Biochemist: How does a small helical protein grip a surface that mixes exposed hydrophobic side chains with charged groups and bare backbone? Covering a polar group costs it water, so it needs a partner in return. Our target is the non-heme iron oxygenase ferredoxin subunit from an unclassified Raineyella, possibly just one domain of it.

The target sequence: MPVRQPDRPRDQASLPALRVAPVDALADGSALVVDGTVNGTGVDIAVFRSGGRFYALDDICTHRYASLADGRVGDGWVECPVHAARFSLRTGEALCPPATAPERTHRVELRGDEIWLCPGTPADGGGRTDGRTD

The starting minibinder: QPPLSEAERFEAYNAIFHYGLRREIARGSVDRDEMLRLLLRFGFEPEDLEPLLAAIRRRAAQHAKFGDPLTVQ

Predicted complex (target, then binder):
Amino acid sequence: MPVRQPDRPRDQASLPALRVAPVDALADGSALVVDGTVNGTGVDIAVFRSGGRFYALDDICTHRYASLADGRVGDGWVECPVHAARFSLRTGEALCPPATAPERTHRVELRGDEIWLCPGTPADGGGRTDGRTD
Amino acid sequence: QPPLSEAERFEAYNAIFHYGLRREIARGSVDRDEMLRLLLRFGFEPEDLEPLLAAIRRRAAQHAKFGDPLTVQ
Repeated sequence: MPVRQPDRPRDQASLPALRVAPVDALADGSALVVDGTVNGTGVDIAVFRSGGRFYALDDICTHRYASLADGRVGDGWVECPVHAARFSLRTGEALCPPATAPERTHRVELRGDEIWLCPGTPADGGGRTDGRTD
Repeated sequence: QPPLSEAERFEAYNAIFHYGLRREIARGSVDRDEMLRLLLRFGFEPEDLEPLLAAIRRRAAQHAKFGDPLTVQ
């Protein structure tokens, strides 16, 4: 039975942006999770770094109750740790069975050397490039 | 009793996760048998336990490293 997250109580793009972490606190291939009550959407959001870019998706795999933040991160994709369902980090689209439903994306901004999340604002199809590399 | 709706299952999963996470943060451990009983009570399968525990451990480690409201407010 596929997992489907409920509709968010707030899905408007007016939710405030929030600071997640310094850029160099998140290693390539790693993720952080911003709790749904903290981010204002009611669902956990995972922030990933891959290939020097930052992306954000809803954290719970649409195929199985599992945290995508625990999954393998590849070049532009994340793999659910339970059944190897893969999702595009850029678009949230399911890339292979068993996943068929996409993950919602959220815009990530780099402000100075800090990662900022814009919950509920869809990403533009690409991760934000690290503006500072130390 | 009728099975939970998808929305009710999602809420139940999140409640179980956050309960375990609070215990992990406060005490450094969770009771594995208790977590399994909670999952089974709400209609989840025994195989859901290991991914749940892994997620709890990762989020507790994140909380310890960053110490900010990303996980707990």

Structural biologist: Every structure here is predicted, and every binding outcome is computed from those structures, not measured. The reference is the best design so far, initially the starting one.

Biochemist: Binder loop residue F44 rests on target Y65, and F66 in helix 3 on target A25 and L32. With F44Y and F66I, does the candidate hold on as well?

Structural biologist: No, it is predicted to hold less well, and it cannot be placed reliably. Either the added hydroxyl or the lost ring could disturb a hydrophobic contact.

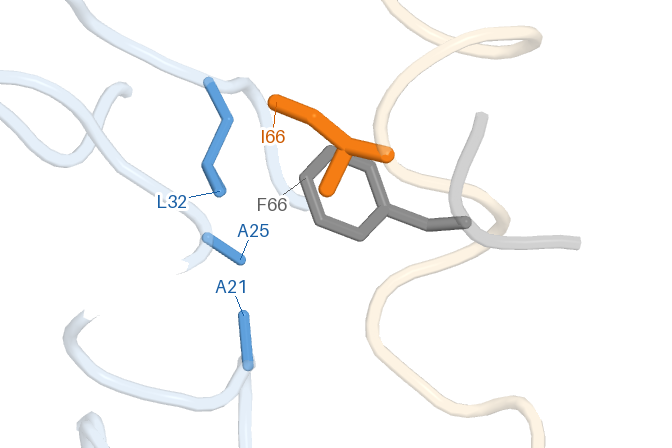
F66I near target A21, A25 and L32, with the old side chain gray, the new one orange and target residues blue. The close-ups each come from a single predicted structure, whose polar contacts are dashed; some don't hold up in repeat predictions, and the text doesn't count them.

Biochemist: R9 in helix 1 grazes target Y65, and loop residue P69 grazes target V38. Is R9K with P69R worth pursuing?

Structural biologist: Yes, predicted binding improves, making this the reference. K9 lies against target Y65, which gains a hydrogen bond from binder E6. That may outweigh R69 approaching the like-charged target R19, though neither swap is isolated.

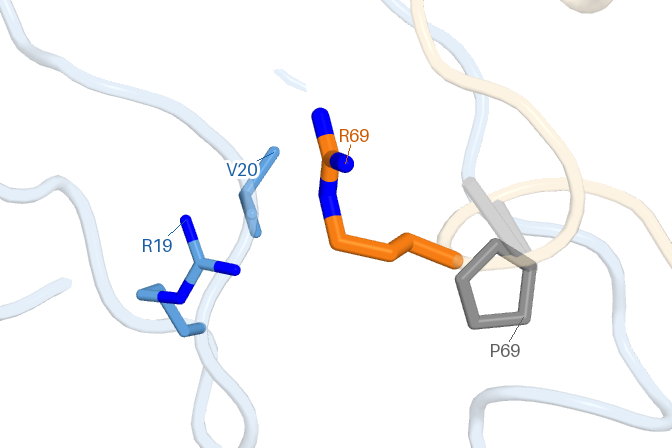
P69R with target R19 and V20.

Biochemist: F10 in helix 1 contacts target I60 and Y65. Loop residue L70 touches target V20 and bonds backbone to backbone with target D35. Does F10L with L70V outperform the reference?

Structural biologist: No, it underperforms in the prediction. L10 keeps its partners, while V70 trades both of leucine's for target V34, making the loop the likelier cause.

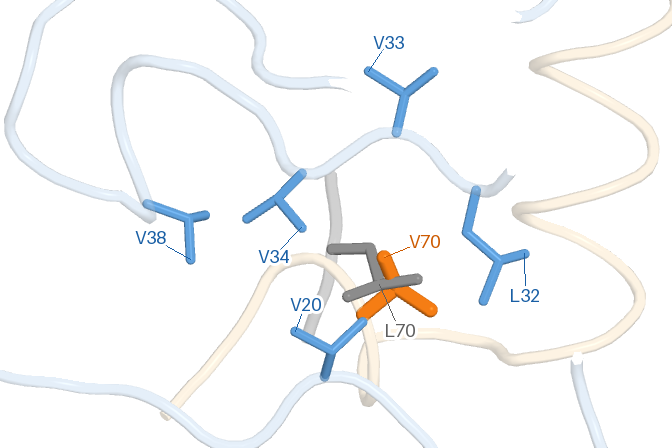
L70V with target V20, L32, V33, V34 and V38.

Biochemist: F44 sits on target Y65, while Q62 in helix 3 lies against target L32 and V33, hydrogen bonding to the latter's backbone. Can I order F44M with Q62W without losing binding?

Structural biologist: No, expect a large drop, with no dependable placement. Tryptophan may be too bulky to replace the amide, but losing the ring at 44 could also contribute.

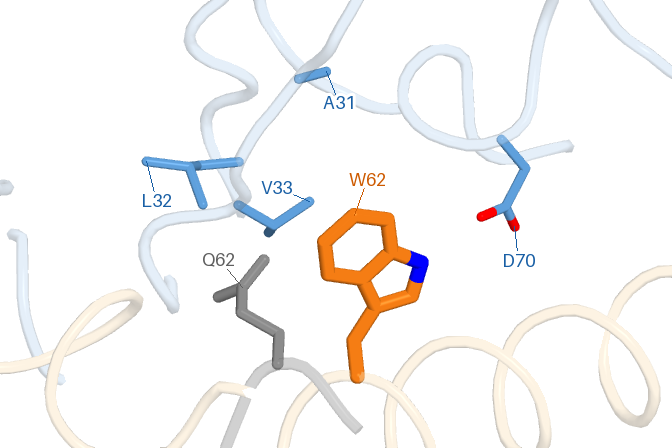
Q62W with target A31, L32, V33 and D70.

Biochemist: E11 in helix 1 has no lasting target contact, and P51 in helix 3 touches target V82. Do E11P and P51V give better affinity?

Structural biologist: No, predicted affinity is about equal, so the reference stays. P11 still has no steady partner, and V51 touches target A66 and V82, suggesting that another small hydrophobe can serve there.

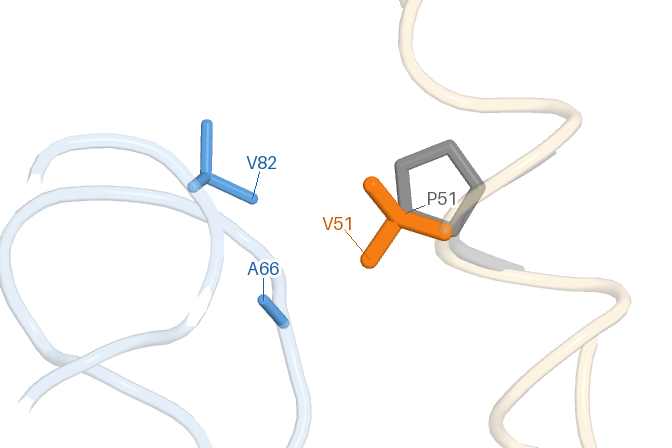
P51V with target A66 and V82.

Biochemist: Q62A alone removes the amide beside target L32 and V33. Does this candidate hold on as well?

Structural biologist: No, its modelled hold is far weaker, and its position uncertain. Alanine can neither fill that space nor bond to the target's strand, which suggests glutamine's reach and polarity matter.

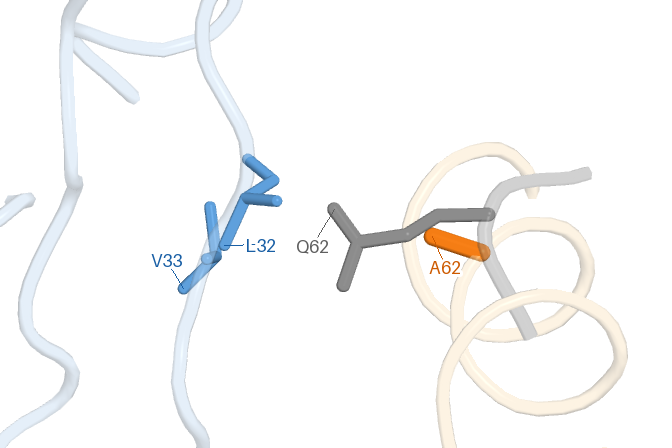
Q62A with target L32 and V33.

Biochemist: K9 lies on target Y65, and L70 engages target V20 and D35. Is K9G with L70F worth pursuing?

Structural biologist: No, predicted binding is worse. G9 scarcely reaches target Y65, and binder E6 loses its bond there. F70 keeps target V20 but loses the backbone bond to D35. Either swap could be responsible.

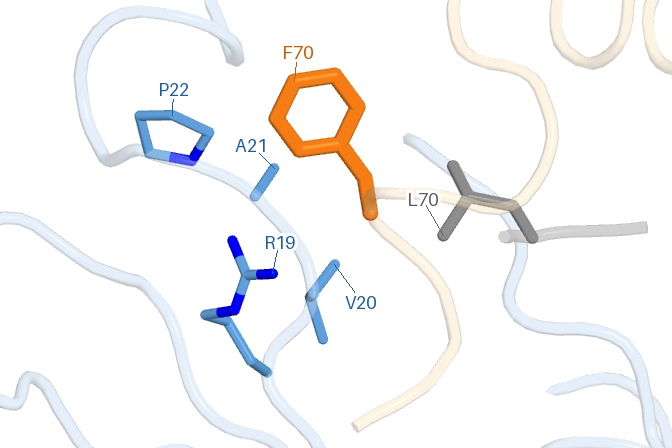
L70F with target R19, V20, A21 and P22, the old binder laid onto the new pose.

Biochemist: L70Q alone puts a polar side chain at that contact with target V20 and D35. Does it outperform the reference?

Structural biologist: No, it is predicted to fall far behind. Q70 bonds to the backbone of target V33 but loses both original contacts. Leucine's hydrophobic shape probably positions the loop for its backbone bond.

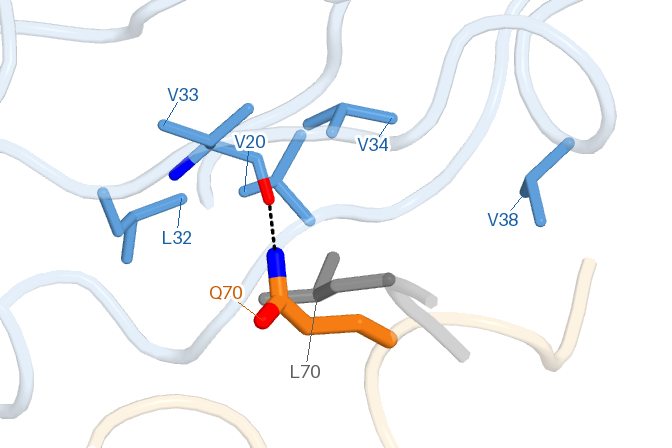
L70Q with target V20, L32, V33, V34 and V38.

Biochemist: In the reference, D48 in helix 3 only brushes target R64. Can I safely order D48S?

Structural biologist: Yes, predicted binding holds steady, and the reference stays. S48 makes no lasting contact, so the aspartate seems to contribute little here.

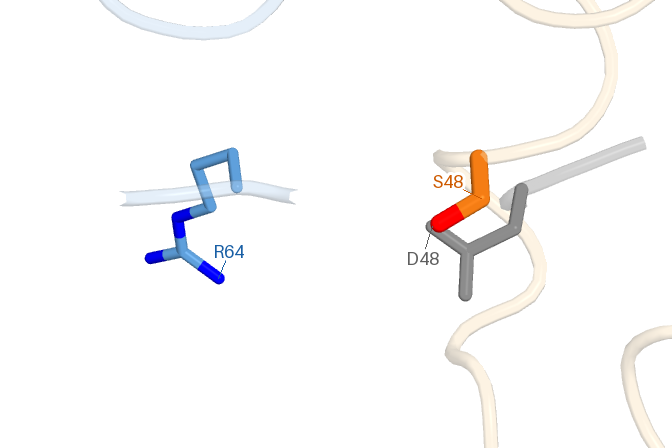
D48S with target R64.

Biochemist: E11 has no steady partner, while R58 in helix 3 leans on target D70 and forms a salt bridge with it. Do E11Y and R58K improve affinity?

Structural biologist: No, computed affinity is far poorer, with no trustworthy arrangement. Lysine keeps the charge but lacks arginine's broad hydrogen-bonding head. That makes it a suspect, although the tyrosine isn't cleared.

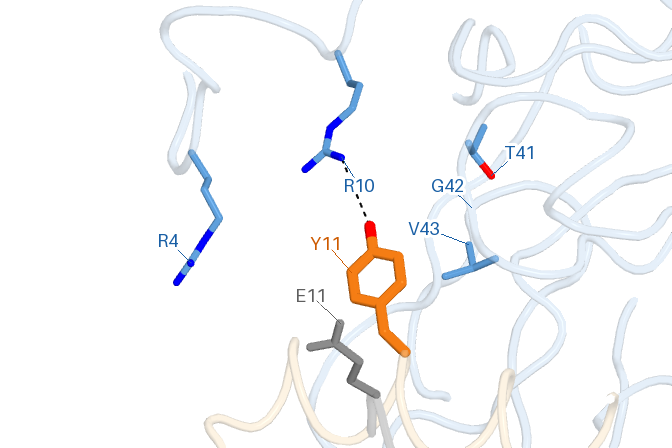
E11Y with target R4, R10, T41, G42 and V43.

Biochemist: A55 in helix 3 just skims target S67 and D70. Does A55R hold on as well?

Structural biologist: Yes, and even better in the prediction, so it becomes the reference. R55 forms a salt bridge with target D44 and lies along I60 and S67, while its backbone bonds to target D70. Its length and charge apparently suit this acidic patch, despite lost hydrogen bonds to target Y65.

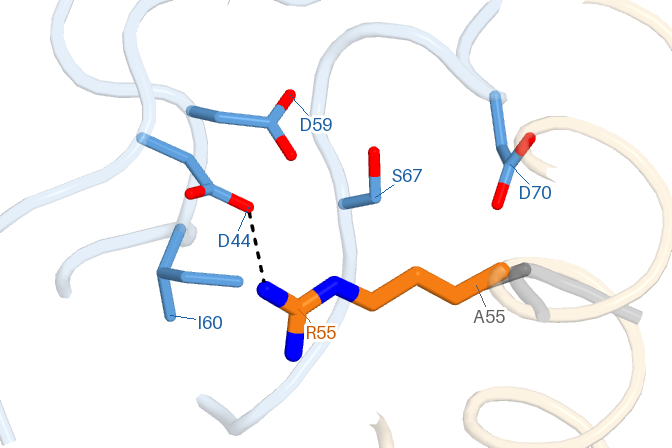
A55R with target D44, D59, I60, S67 and D70.

Biochemist: E47 in helix 3 lies against target R64. Is E47S worth pursuing?

Structural biologist: No, it is expected to bind worse. S47 hydrogen bonds to target R64, but that probably cannot replace glutamate's longer reach and opposite charge.

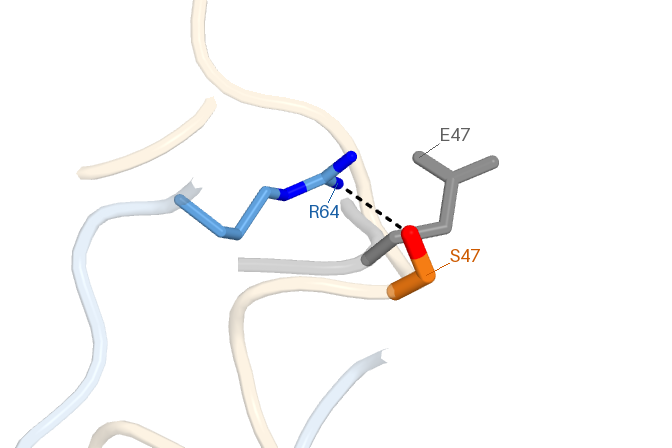
E47S with target R64.

Biochemist: P51 now nestles against target A66 and V82. Does P51G outperform the reference?

Structural biologist: No, it underperforms in the model. G51 has no steady contact, and binder R55 loses target I60 and its bond to D70. Since the valine candidate was tolerated, the likely need is some hydrophobic bulk.

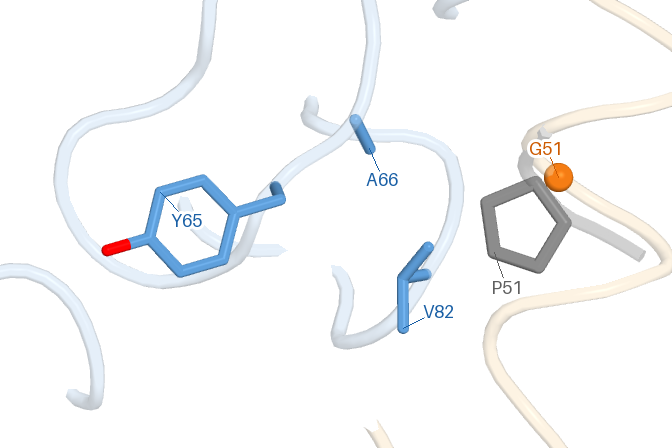
P51G with target Y65, A66 and V82.

Biochemist: F10 now spans target V43, I60 and Y65. Can I order F10S without losing binding?

Structural biologist: No, predicted binding drops. S10 only grazes target Y65, presumably leaving the hydrophobic patch uncovered, even though binder E6 regains its hydrogen bond.

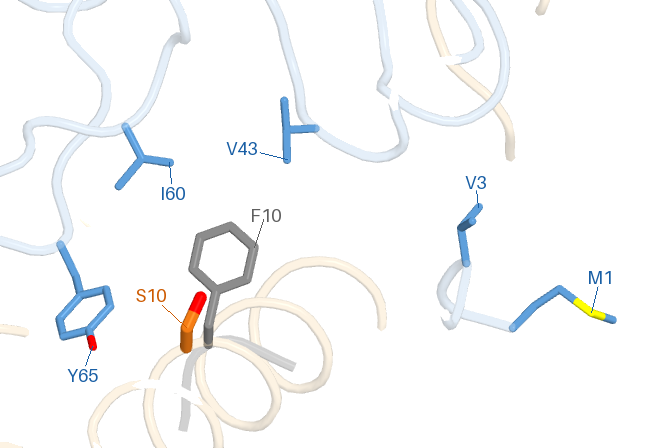
F10S with target M1, V3, V43, I60 and Y65.

Biochemist: Loop residue R69 makes only slight contact with target V20. Does R69Y give better affinity?

Structural biologist: No, predicted affinity is far poorer. Y69 brushes target R19, V20 and P22, and binder V72 gains target V38. These contacts don't explain so large a loss.

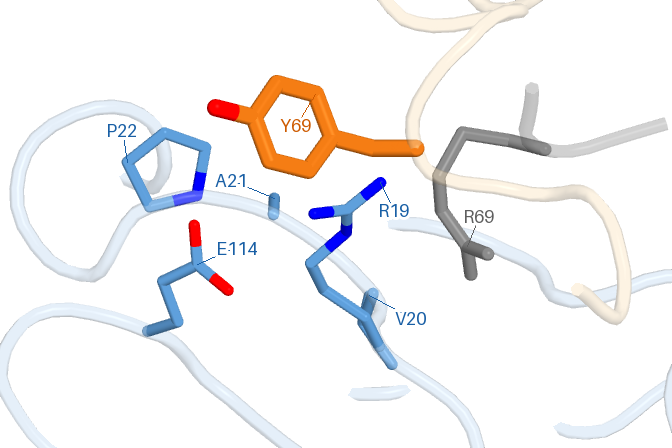
R69Y with target R19, V20, A21, P22 and E114, the old binder laid onto the new pose.

Biochemist: R55 pairs with target D44, while R59, a helical turn along, touches target V33 and forms salt bridges with target D44 and D59. Does R55L with R59K hold on as well?

Structural biologist: No, the predicted hold is much weaker, and the placement unreliable. Removing one charge and shortening the other plausibly undoes the acid pairing, but their shares can't be separated.

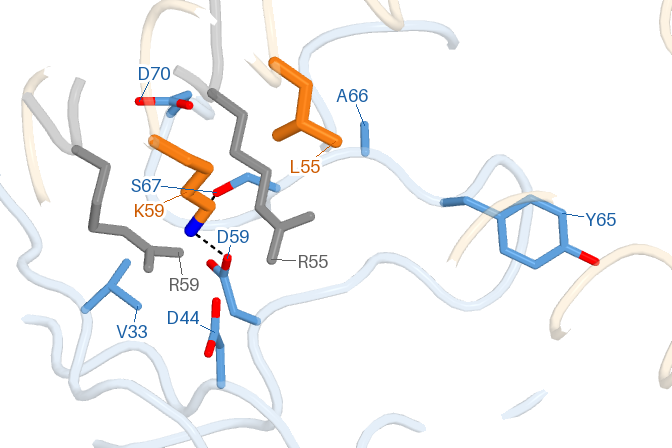
R55L and R59K with target V33, D44, D59, Y65, A66, S67 and D70.

Biochemist: A54 in helix 3 hardly reaches target D70. Is A54M worth pursuing?

Structural biologist: Yes, it is predicted to bind better and becomes the reference. M54 settles against target D70 and P81, its flexible chain probably filling space that alanine leaves open.

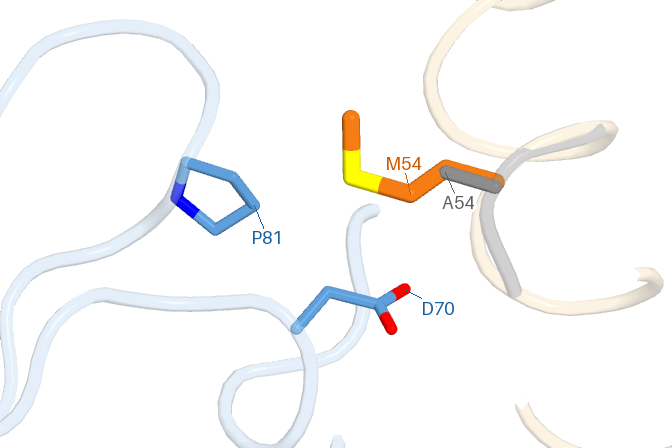
A54M with target D70 and P81.

Biochemist: R59 still touches target V33 and pairs with target D44 and D59. Does R59E outperform the reference?

Structural biologist: No, it falls far short in the prediction. E59 keeps target V33 but brings negative charge close to both aspartates, so attraction presumably turns into repulsion.

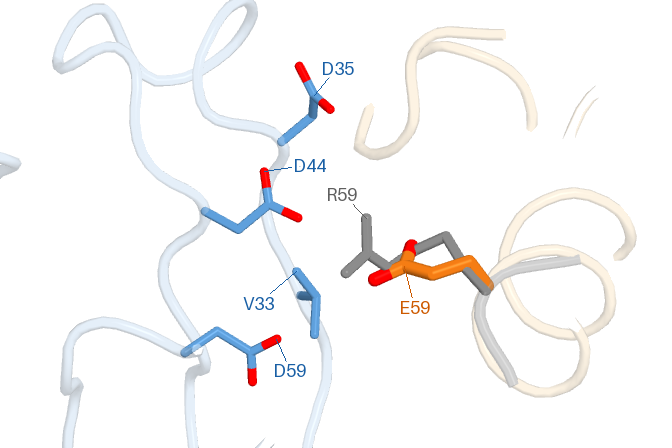
R59E with target V33, D35, D44 and D59.

Biochemist: Which design comes out best overall?

Structural biologist: The one carrying R9K, P69R, A55R and A54M. It is predicted to bind far better than the start, with a confidently modelled interface.

Its sequence: QPPLSEAEKFEAYNAIFHYGLRREIARGSVDRDEMLRLLLRFGFEPEDLEPLLMRIRRRAAQHAKFGDRLTVQ

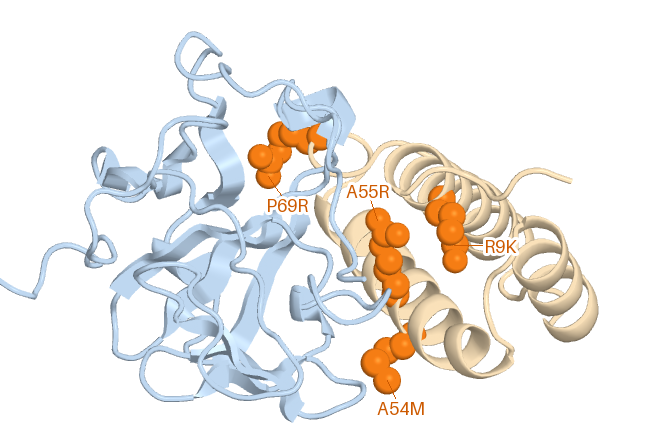
The final complex, with the target pale blue, the binder pale orange and side chains that differ from the start as orange spheres.

Biochemist: So what does this target want from a binder?

Structural biologist: The predictions favor a positively charged face on helix 3, with R55 and R59 meeting the acidic patch at target D44 and D59, and R58 meeting target D70. They favor Q62's amide on the backbone of target V33, and E47 against target R64.

Around those polar contacts, they favor fitted hydrophobic residues: F10 over target V43 and I60, a small one at 51 by target A66 and V82, M54 against target P81, and L70 on target V20, with its backbone bonded to target D35. Keeping F44 and F66 is prudent, though they change only in paired swaps. Positions 11 and 48 look more forgiving.

The predictions argue against negative charge at 59, a polar replacement at 70, tyrosine at 69, and cutting 10, 47, 51 or 62 down to the smallest side chains.